Scientist: Our binder covers a patch of helices and adjoining loops on a helix-turn-helix transcriptional regulator.

The target is: MYNLSMDMNQAVAKAIAAERAIAGLTVRELSAVSGVPISSLMRILSAEREIKVTQLEQLATAFGITPVDIILRAQEIRERTEAAPLPVVDEVDTEDLILAAKSQEA

The starting nanobody is: EVQLVESGGGLVQTGDSLRLSCAASGSISSTSTMMWFRQAPGKQRELVARVTSSGNTNYADFAKVRFTISRDTAKQTVYLQMSSLRPEDTAVYYCAVPNLGIVYWGQGTQVTVSS

Predicted starting complex, target first:
Amino acid sequence: MYNLSMDMNQAVAKAIAAERAIAGLTVRELSAVSGVPISSLMRILSAEREIKVTQLEQLATAFGITPVDIILRAQEIRERTEAAPLPVVDEVDTEDLILAAKSQEA
Amino acid sequence: EVQLVESGGGLVQTGDSLRLSCAASGSISSTSTMMWFRQAPGKQRELVARVTSSGNTNYADFAKVRFTISRDTAKQTVYLQMSSLRPEDTAVYYCAVPNLGIVYWGQGTQVTVSS
């Protein structure tokens, strides 16, 4: 049973992981493209560290989107987890979001 | 969708220069970055250089002195000027553009540097 009140750090981390998977970039490639150091990026992705606004901008640029787009995805993720436990087309977790890059849902 | 066509690869000698070009077709968002990657046989794909829509550049360490990235925004084209080429620069070079969450890749152009 996942936590229905996911905090925003967790939601942003999941949003970035999803965007990275969709973009088809490894974590090392995302670090290189964005300029966010690999250690910082790993802690952001694990939700162990709050993301800085400048890092959010760097990551958004690496994906060819805006910081608002990442925040909107994070908000969507929180809304879906608050509405659980509805069955979804693939089970929603970190693994499913990562697989989205290979299997792409429109 | 965005399509990318690279050109300019080939067989050259150690110390030579080579200029790669990549033309993008389709609409690119105003925040698009244009990038060059390379992948040598048996190695992981690695970023060579990137240039933002505002003209800011960033390079991998191996490229900082010897390679120059530039772009022509009107033509949606990115260039990689490679100088003082070495055998370790032998790889397939790929153009890449992030656009609306998807990174588009060209087919790649082979660069082979003989000693």

How does it sit?

Colleague: Counting sequentially along each chain, without antibody numbering, the binder's Met35, Phe37, Leu47 and Arg50 gather around target Val33, and its Arg45 forms a salt bridge with target Glu29. Its third binding loop, CDR3, lies against target Ala23, Leu25 and the stretch from Ala62 to Gly64. Every structure and outcome here comes from computation, and none has been measured.

Scientist: The first trial swaps Leu100 to Pro, Gly101 to Ser and Val103 to Asn, all in CDR3. What happens?

Colleague: Predicted affinity falls sharply, and no reliable pose emerges. In the starting design, Leu100 and Gly101 hydrogen-bond backbone to backbone with target Gly64 and Phe63, while Val103 rests on target Ala23 and Leu25. Proline restricts the backbone and asparagine is polar, so either could interfere, but the three swaps can't be separated.

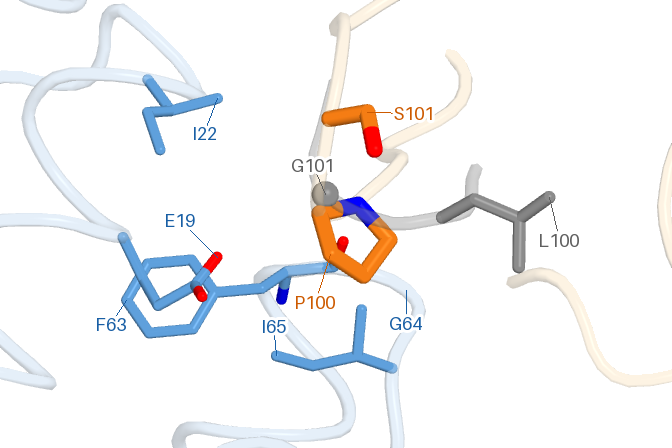
Gly101 to Ser and Leu100 to Pro overlaid on the starting pose near target Phe63 and Gly64, with old side chains gray, new ones orange and target residues blue. In every panel, a dashed line is a polar contact in that particular model; the description keeps to bonds found in a majority of the models.

Scientist: What about Arg50 to Glu in CDR2, with Gly101 to Arg and Ile102 to Thr?

Colleague: The modelled interaction gets much weaker, with no dependable placement. Arg50 originally touches target Val33 and hydrogen-bonds to its backbone, and Ile102 grazes target Ile22 and Phe63. The charge reversal, the bulk replacing glycine or the added polarity could each contribute.

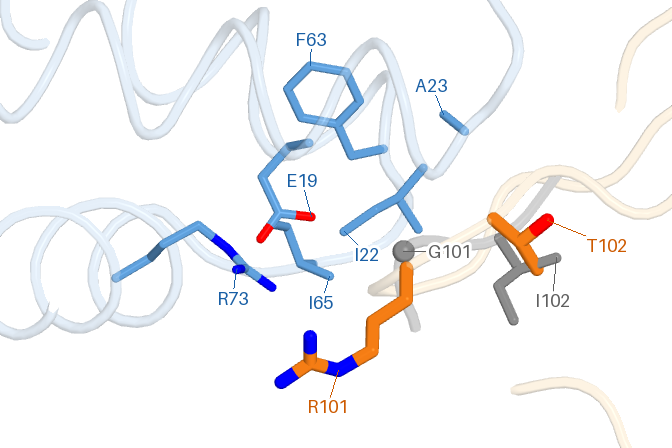
Gly101 to Arg and Ile102 to Thr overlaid on the starting pose near target Ile22 and Phe63.

Scientist: And Thr33 to Leu, in the binder's CDR1?

Colleague: Predicted affinity rises. Threonine only brushes target Thr61, whereas leucine packs against it. The longer, nonpolar side chain probably closes a gap. This design becomes the current lead.

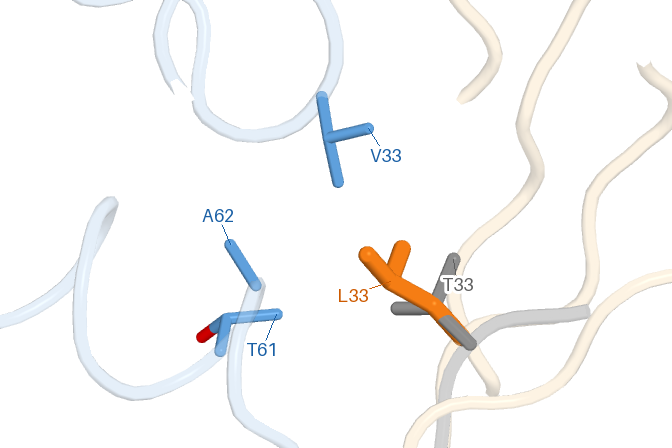
Thr33 to Leu beside target Val33, Thr61 and Ala62.

Scientist: How does Ile102 to Val compare with that lead?

Colleague: Predicted affinity is essentially unchanged. Valine skims target Ile22 and Phe63 just as isoleucine does, so the missing carbon seems to matter little. A hydrogen bond appears between binder Gln44 and target Arg28 without a net benefit. The lead keeps Ile102.

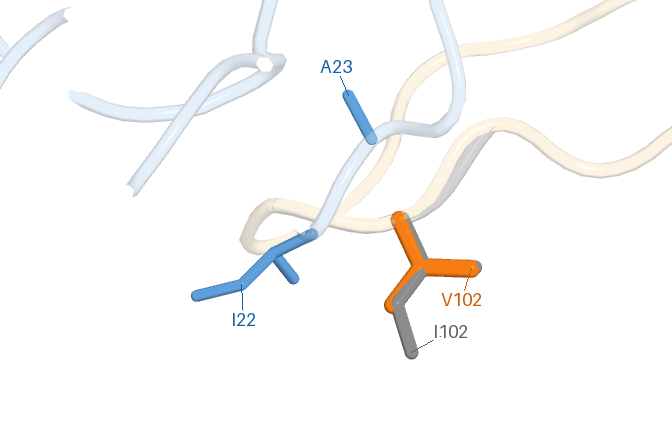
Ile102 to Val beside target Ile22 and Ala23.

Scientist: Suppose we swap Pro98 to Glu in CDR3.

Colleague: The modelled interaction gets far weaker. Proline nestles against target Ala62, Phe63 and Gly64. With glutamate, the binder adopts a different pose, where this residue meets target Ala18 and forms a salt bridge with target Arg73. The original, largely nonpolar spot probably accommodates a charge poorly.

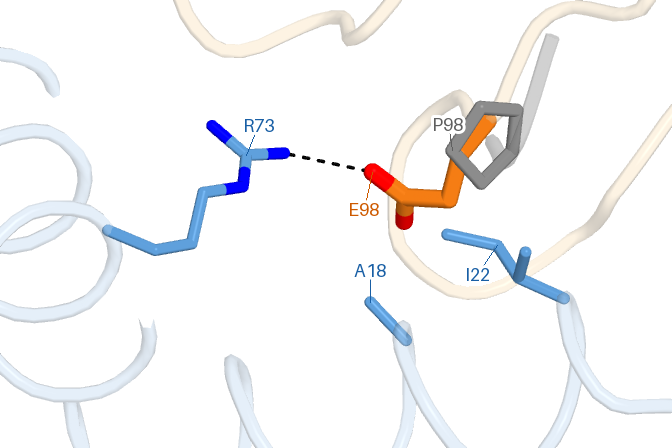
Pro98 to Glu near target Ala18, Ile22 and Arg73, with the lead overlaid on the variant's pose.

Scientist: What does Val103 to Phe do?

Colleague: It leaves predicted affinity about level. The ring keeps valine's contacts with target Ala23 and Leu25 and also reaches target Val33. There is apparently room for it, but the extra contact brings no clear gain, and Val103 stays.

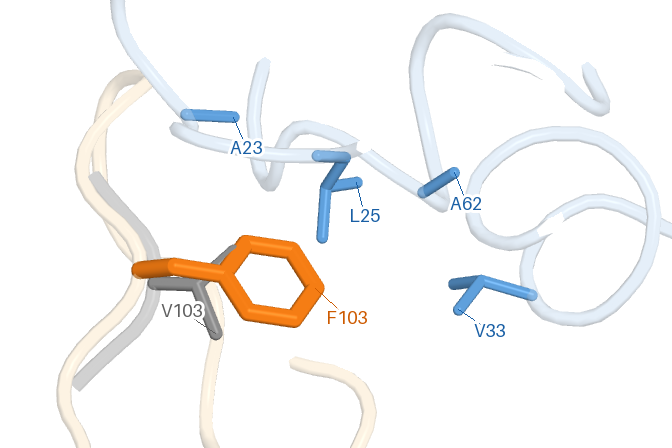
Val103 to Phe among target Ala23, Leu25, Val33 and Ala62.

Scientist: Next come Arg50 to Pro, Pro98 to Ala and Asn99 to His, together.

Colleague: The modelled interaction gets stronger. Pro50 gives up arginine's hydrogen bond and hardly reaches target Val33, and binder Phe37 also stops packing there. Ala98 keeps only target Phe63 among proline's partners, while His99, like asparagine, lightly touches target Phe63 and Gly64.

The gains are in CDR1: binder Thr31 now hydrogen-bonds to the backbone of target Gly64, and binder Leu33 also packs against target Ala62. Perhaps the smaller residues let that loop settle closer, though no single swap can take the credit. All three join Leu33 in the current lead.

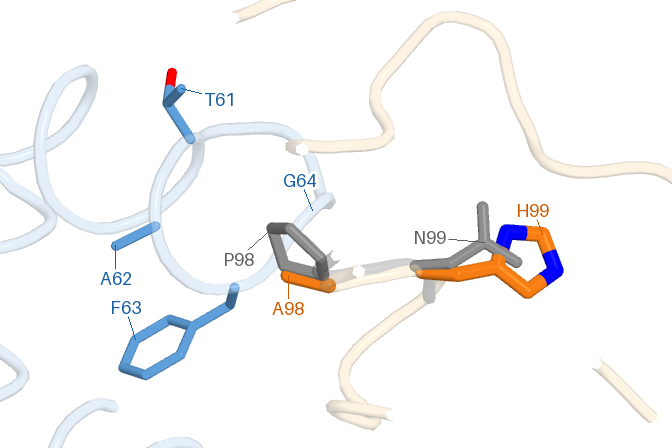
Pro98 to Ala and Asn99 to His beside target Thr61, Ala62, Phe63 and Gly64.

Scientist: On that background, how does Val103 to Leu fare?

Colleague: Predicted affinity decreases steeply, and the binder has no convincing pose. Valine's contacts with target Ala23 and Leu25 don't explain this. Size alone is an unlikely reason, since phenylalanine fits, although that is in the previous lead.

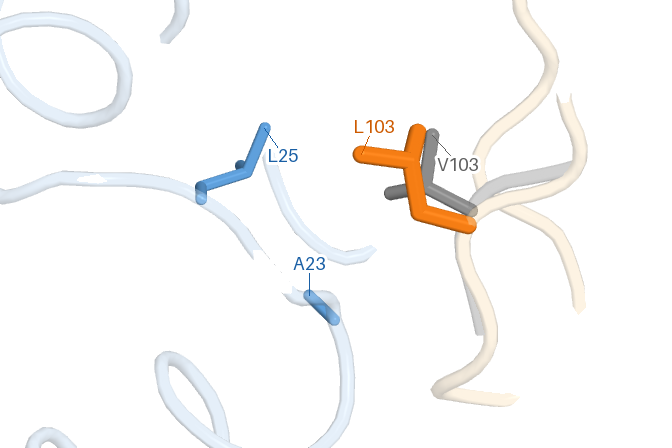
Val103 to Leu overlaid on the lead's pose near target Ala23 and Leu25.

Scientist: Take Leu33 to Ile, Ser53 to Arg and Ala98 to Pro.

Colleague: Predicted affinity falls, so the lead stands. Binder Ile33 keeps target Thr61 but trades Ala62 for Val33, while Pro98 picks up target Ala62. Position 53, in CDR2, makes no lasting contact either way. Binder Arg45 and Asn58 gain hydrogen bonds to the backbone of target Gly24 and Ala32, respectively, but binder Thr31 loses its bond to Gly64. That suggests the CDR1 contacts matter more, without showing which swap disturbs them.

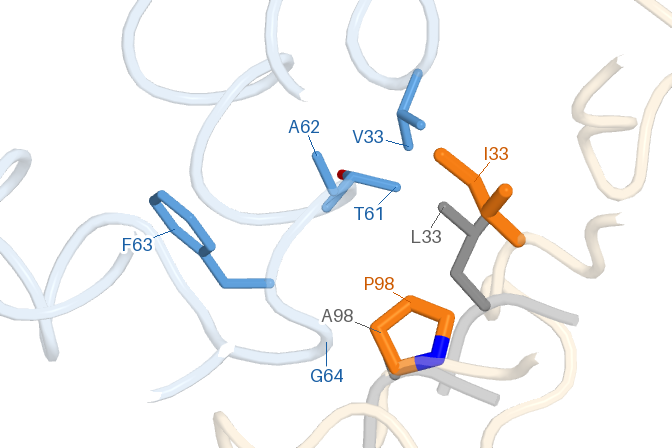
Ala98 to Pro and Leu33 to Ile near target Val33, Thr61, Ala62 and Phe63.

Scientist: And Asn58 to Asp, Gly101 to Phe and Val103 to Leu?

Colleague: The modelled interaction gets much weaker, and the pose becomes uncertain. In the lead, Asn58 of CDR2 brushes target Ala32 and Gly35, while Gly101 and Val103 hold CDR3 against target Phe63, Ala23 and Leu25. Leu103 causes a large loss alone, so we learn little about the other swaps.

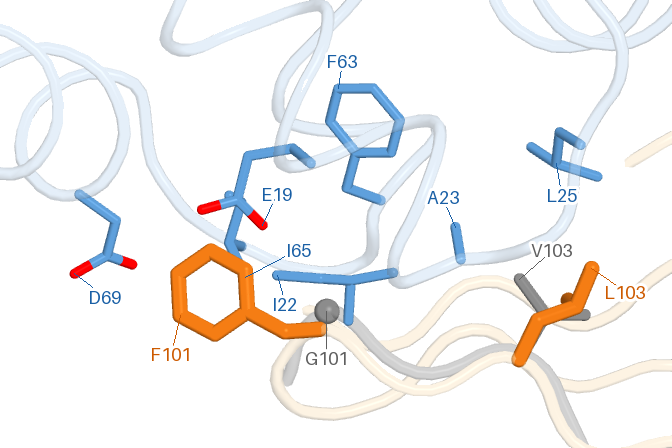
Gly101 to Phe and Val103 to Leu overlaid on the lead's pose near target Ala23, Leu25 and Phe63.

Scientist: What follows from Met35 to Tyr in CDR1?

Colleague: A large decrease in predicted affinity. Both side chains pack against target Val33, so the contacts offer no explanation. Flexible methionine may simply fit better than a rigid ring carrying a hydroxyl.

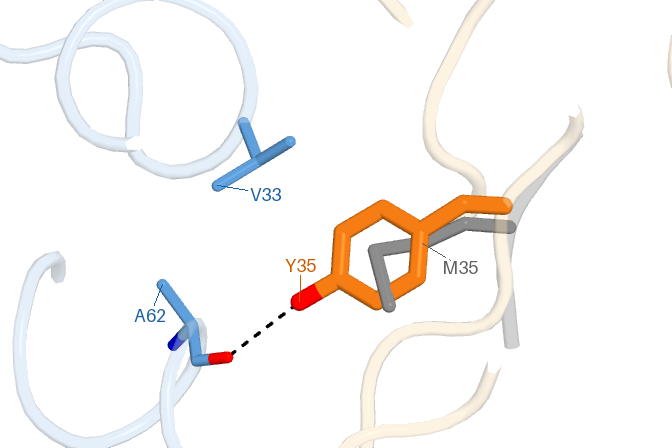
Met35 to Tyr beside target Val33 and Ala62.

Scientist: In the same loop, what about Ser32 to Glu?

Colleague: Here predicted affinity falls a long way, leaving no trustworthy pose. Serine only grazes target Gly64, but it lies between binder Thr31 and Leu33, which both engage the target. A longer, charged side chain might disturb them or face backbone oxygens unfavorably.

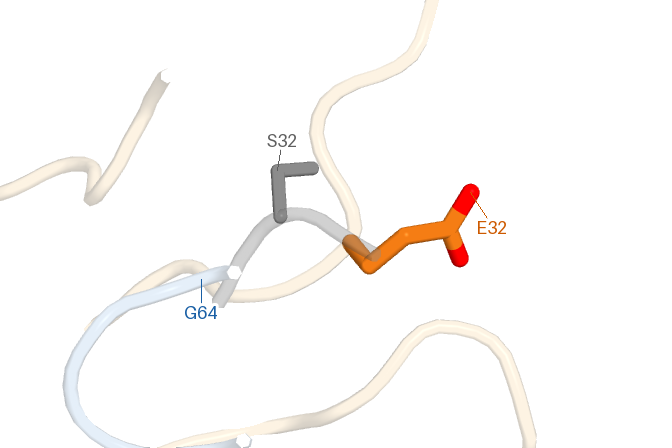
Ser32 to Glu overlaid on the lead's pose near target Gly64.

Scientist: How about Ile102 to Leu?

Colleague: The modelled interaction gets far weaker. The pose shifts, and instead of skimming target Ile22 and Phe63, the residue lightly touches target Gln104. Isoleucine and the tolerated valine are both nonpolar and branch next to the backbone, which may help shape CDR3. Leucine branches farther out.

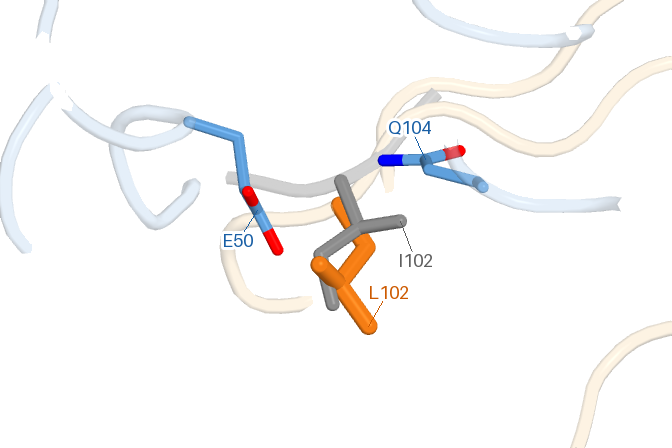
Ile102 to Leu near target Glu50 and Gln104, with the lead overlaid on the variant's pose.

Scientist: Consider Leu33 to Met, Asn58 to Leu and Gly101 to Lys.

Colleague: Predicted affinity decreases greatly, with no settled binding position. These swaps alter the packing residue at target Thr61 and Ala62, the light contact at target Ala32 and Gly35, and the glycine bonded to target Phe63. Any of them could be responsible.

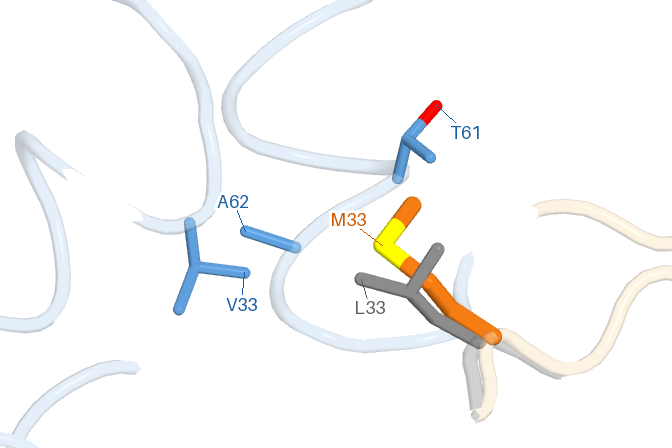
Leu33 to Met overlaid on the lead's pose near target Val33, Thr61 and Ala62.

Scientist: What does Asn58 to His do by itself?

Colleague: Predicted affinity falls sharply, and the binder can't be placed reliably. Asparagine's faint contact with target Ala32 and Gly35 hardly accounts for that. This edge of the interface may be sensitive to side-chain shape.

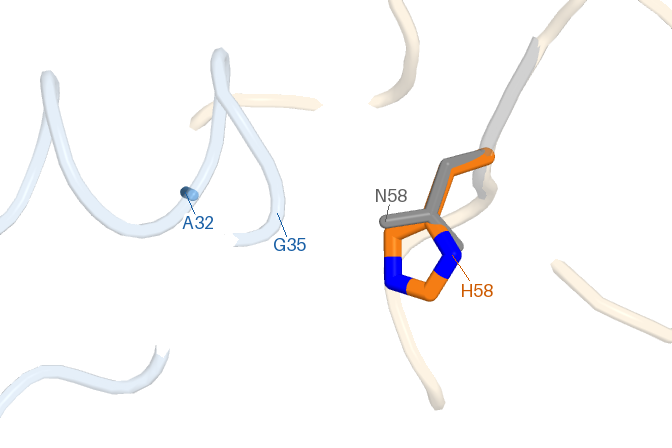
Asn58 to His overlaid on the lead's pose near target Ala32 and Gly35.

Scientist: And Thr52 to Ser, with Leu100 to Phe and Gly101 to Phe?

Colleague: The modelled interaction gets much weaker, without a credible pose. Thr52, in CDR2, just reaches target Thr61, while Leu100 and Gly101 supply the backbone bonds to target Gly64 and Phe63. Adjacent rings could crowd that close approach, though their effect isn't isolated.

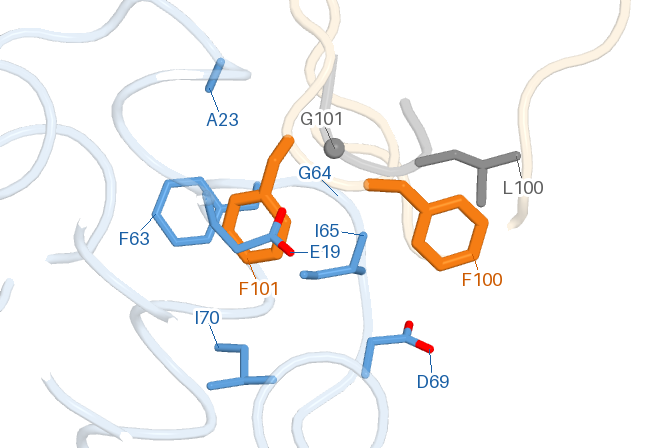
Gly101 to Phe and Leu100 to Phe overlaid on the lead's pose near target Phe63, Gly64 and Ile65.

Scientist: What comes of Thr31 to Ser, Gly101 to Thr and Ile102 to Leu?

Colleague: A steep decrease in predicted affinity, and no clear pose. Thr31 bonds to target Gly64 and packs against target Ile65. Serine keeps the hydroxyl but lacks the methyl, and threonine at 101 adds bulk by target Phe63. Still, Leu102 alone is very costly and could explain the result.

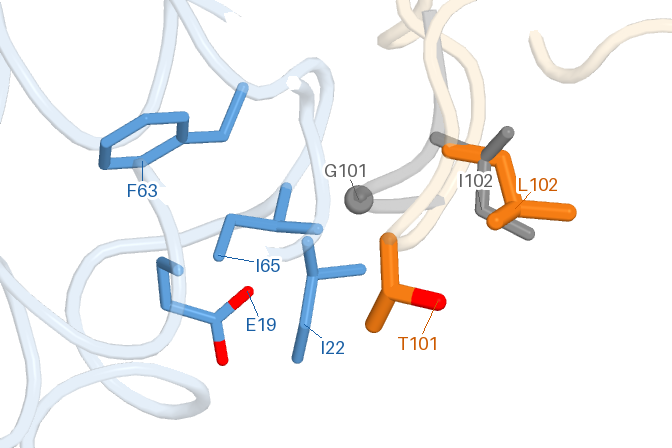
Gly101 to Thr and Ile102 to Leu overlaid on the lead's pose near target Ile22 and Phe63.

Scientist: Which design is best overall?

Colleague: The one with Thr33 to Leu, Arg50 to Pro, Pro98 to Ala and Asn99 to His. Its predicted affinity is far above the starting design's, and its interface is modelled with confidence.

Its sequence is: EVQLVESGGGLVQTGDSLRLSCAASGSISSTSLMMWFRQAPGKQRELVAPVTSSGNTNYADFAKVRFTISRDTAKQTVYLQMSSLRPEDTAVYYCAVAHLGIVYWGQGTQVTVSS

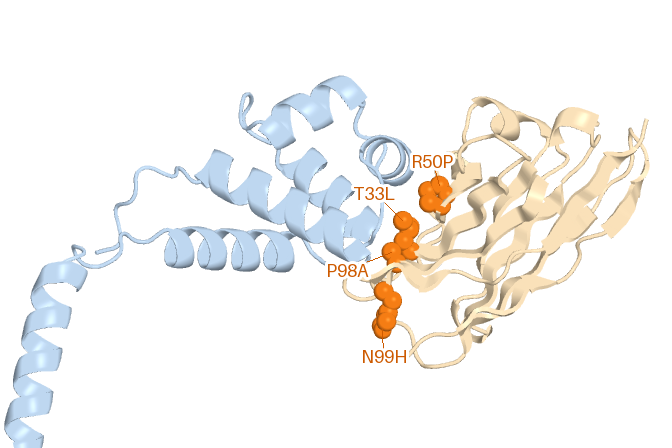
The final complex, with the target pale blue, the binder pale orange and side chains that differ from the start as orange spheres.

Scientist: So what does this target want from a binder?

Colleague: The predictions favor a close fit along target Thr61 to Ile65. Binder Leu33 supplies nonpolar packing, Thr31 a hydrogen bond, and Ala98 a small, uncharged contact, while Leu100 and Gly101 pair with the target's backbone. Glycine is the cautious choice at 101: every variant replacing it fares badly, though always alongside other swaps.

On the neighboring helices, they favor flexible Met35 and nonpolar Leu47 against target Val33, with Phe37 and positively charged Arg45 at target Glu29. Binder position 102 suits isoleucine or valine, and 103 suits valine, with phenylalanine tolerated in an earlier lead.

They argue against glutamate at binder positions 32 or 98, tyrosine at 35, histidine at 58, and leucine at 102 or 103. Even lightly touching residues can be sensitive, and extra contacts alone don't ensure higher predicted affinity.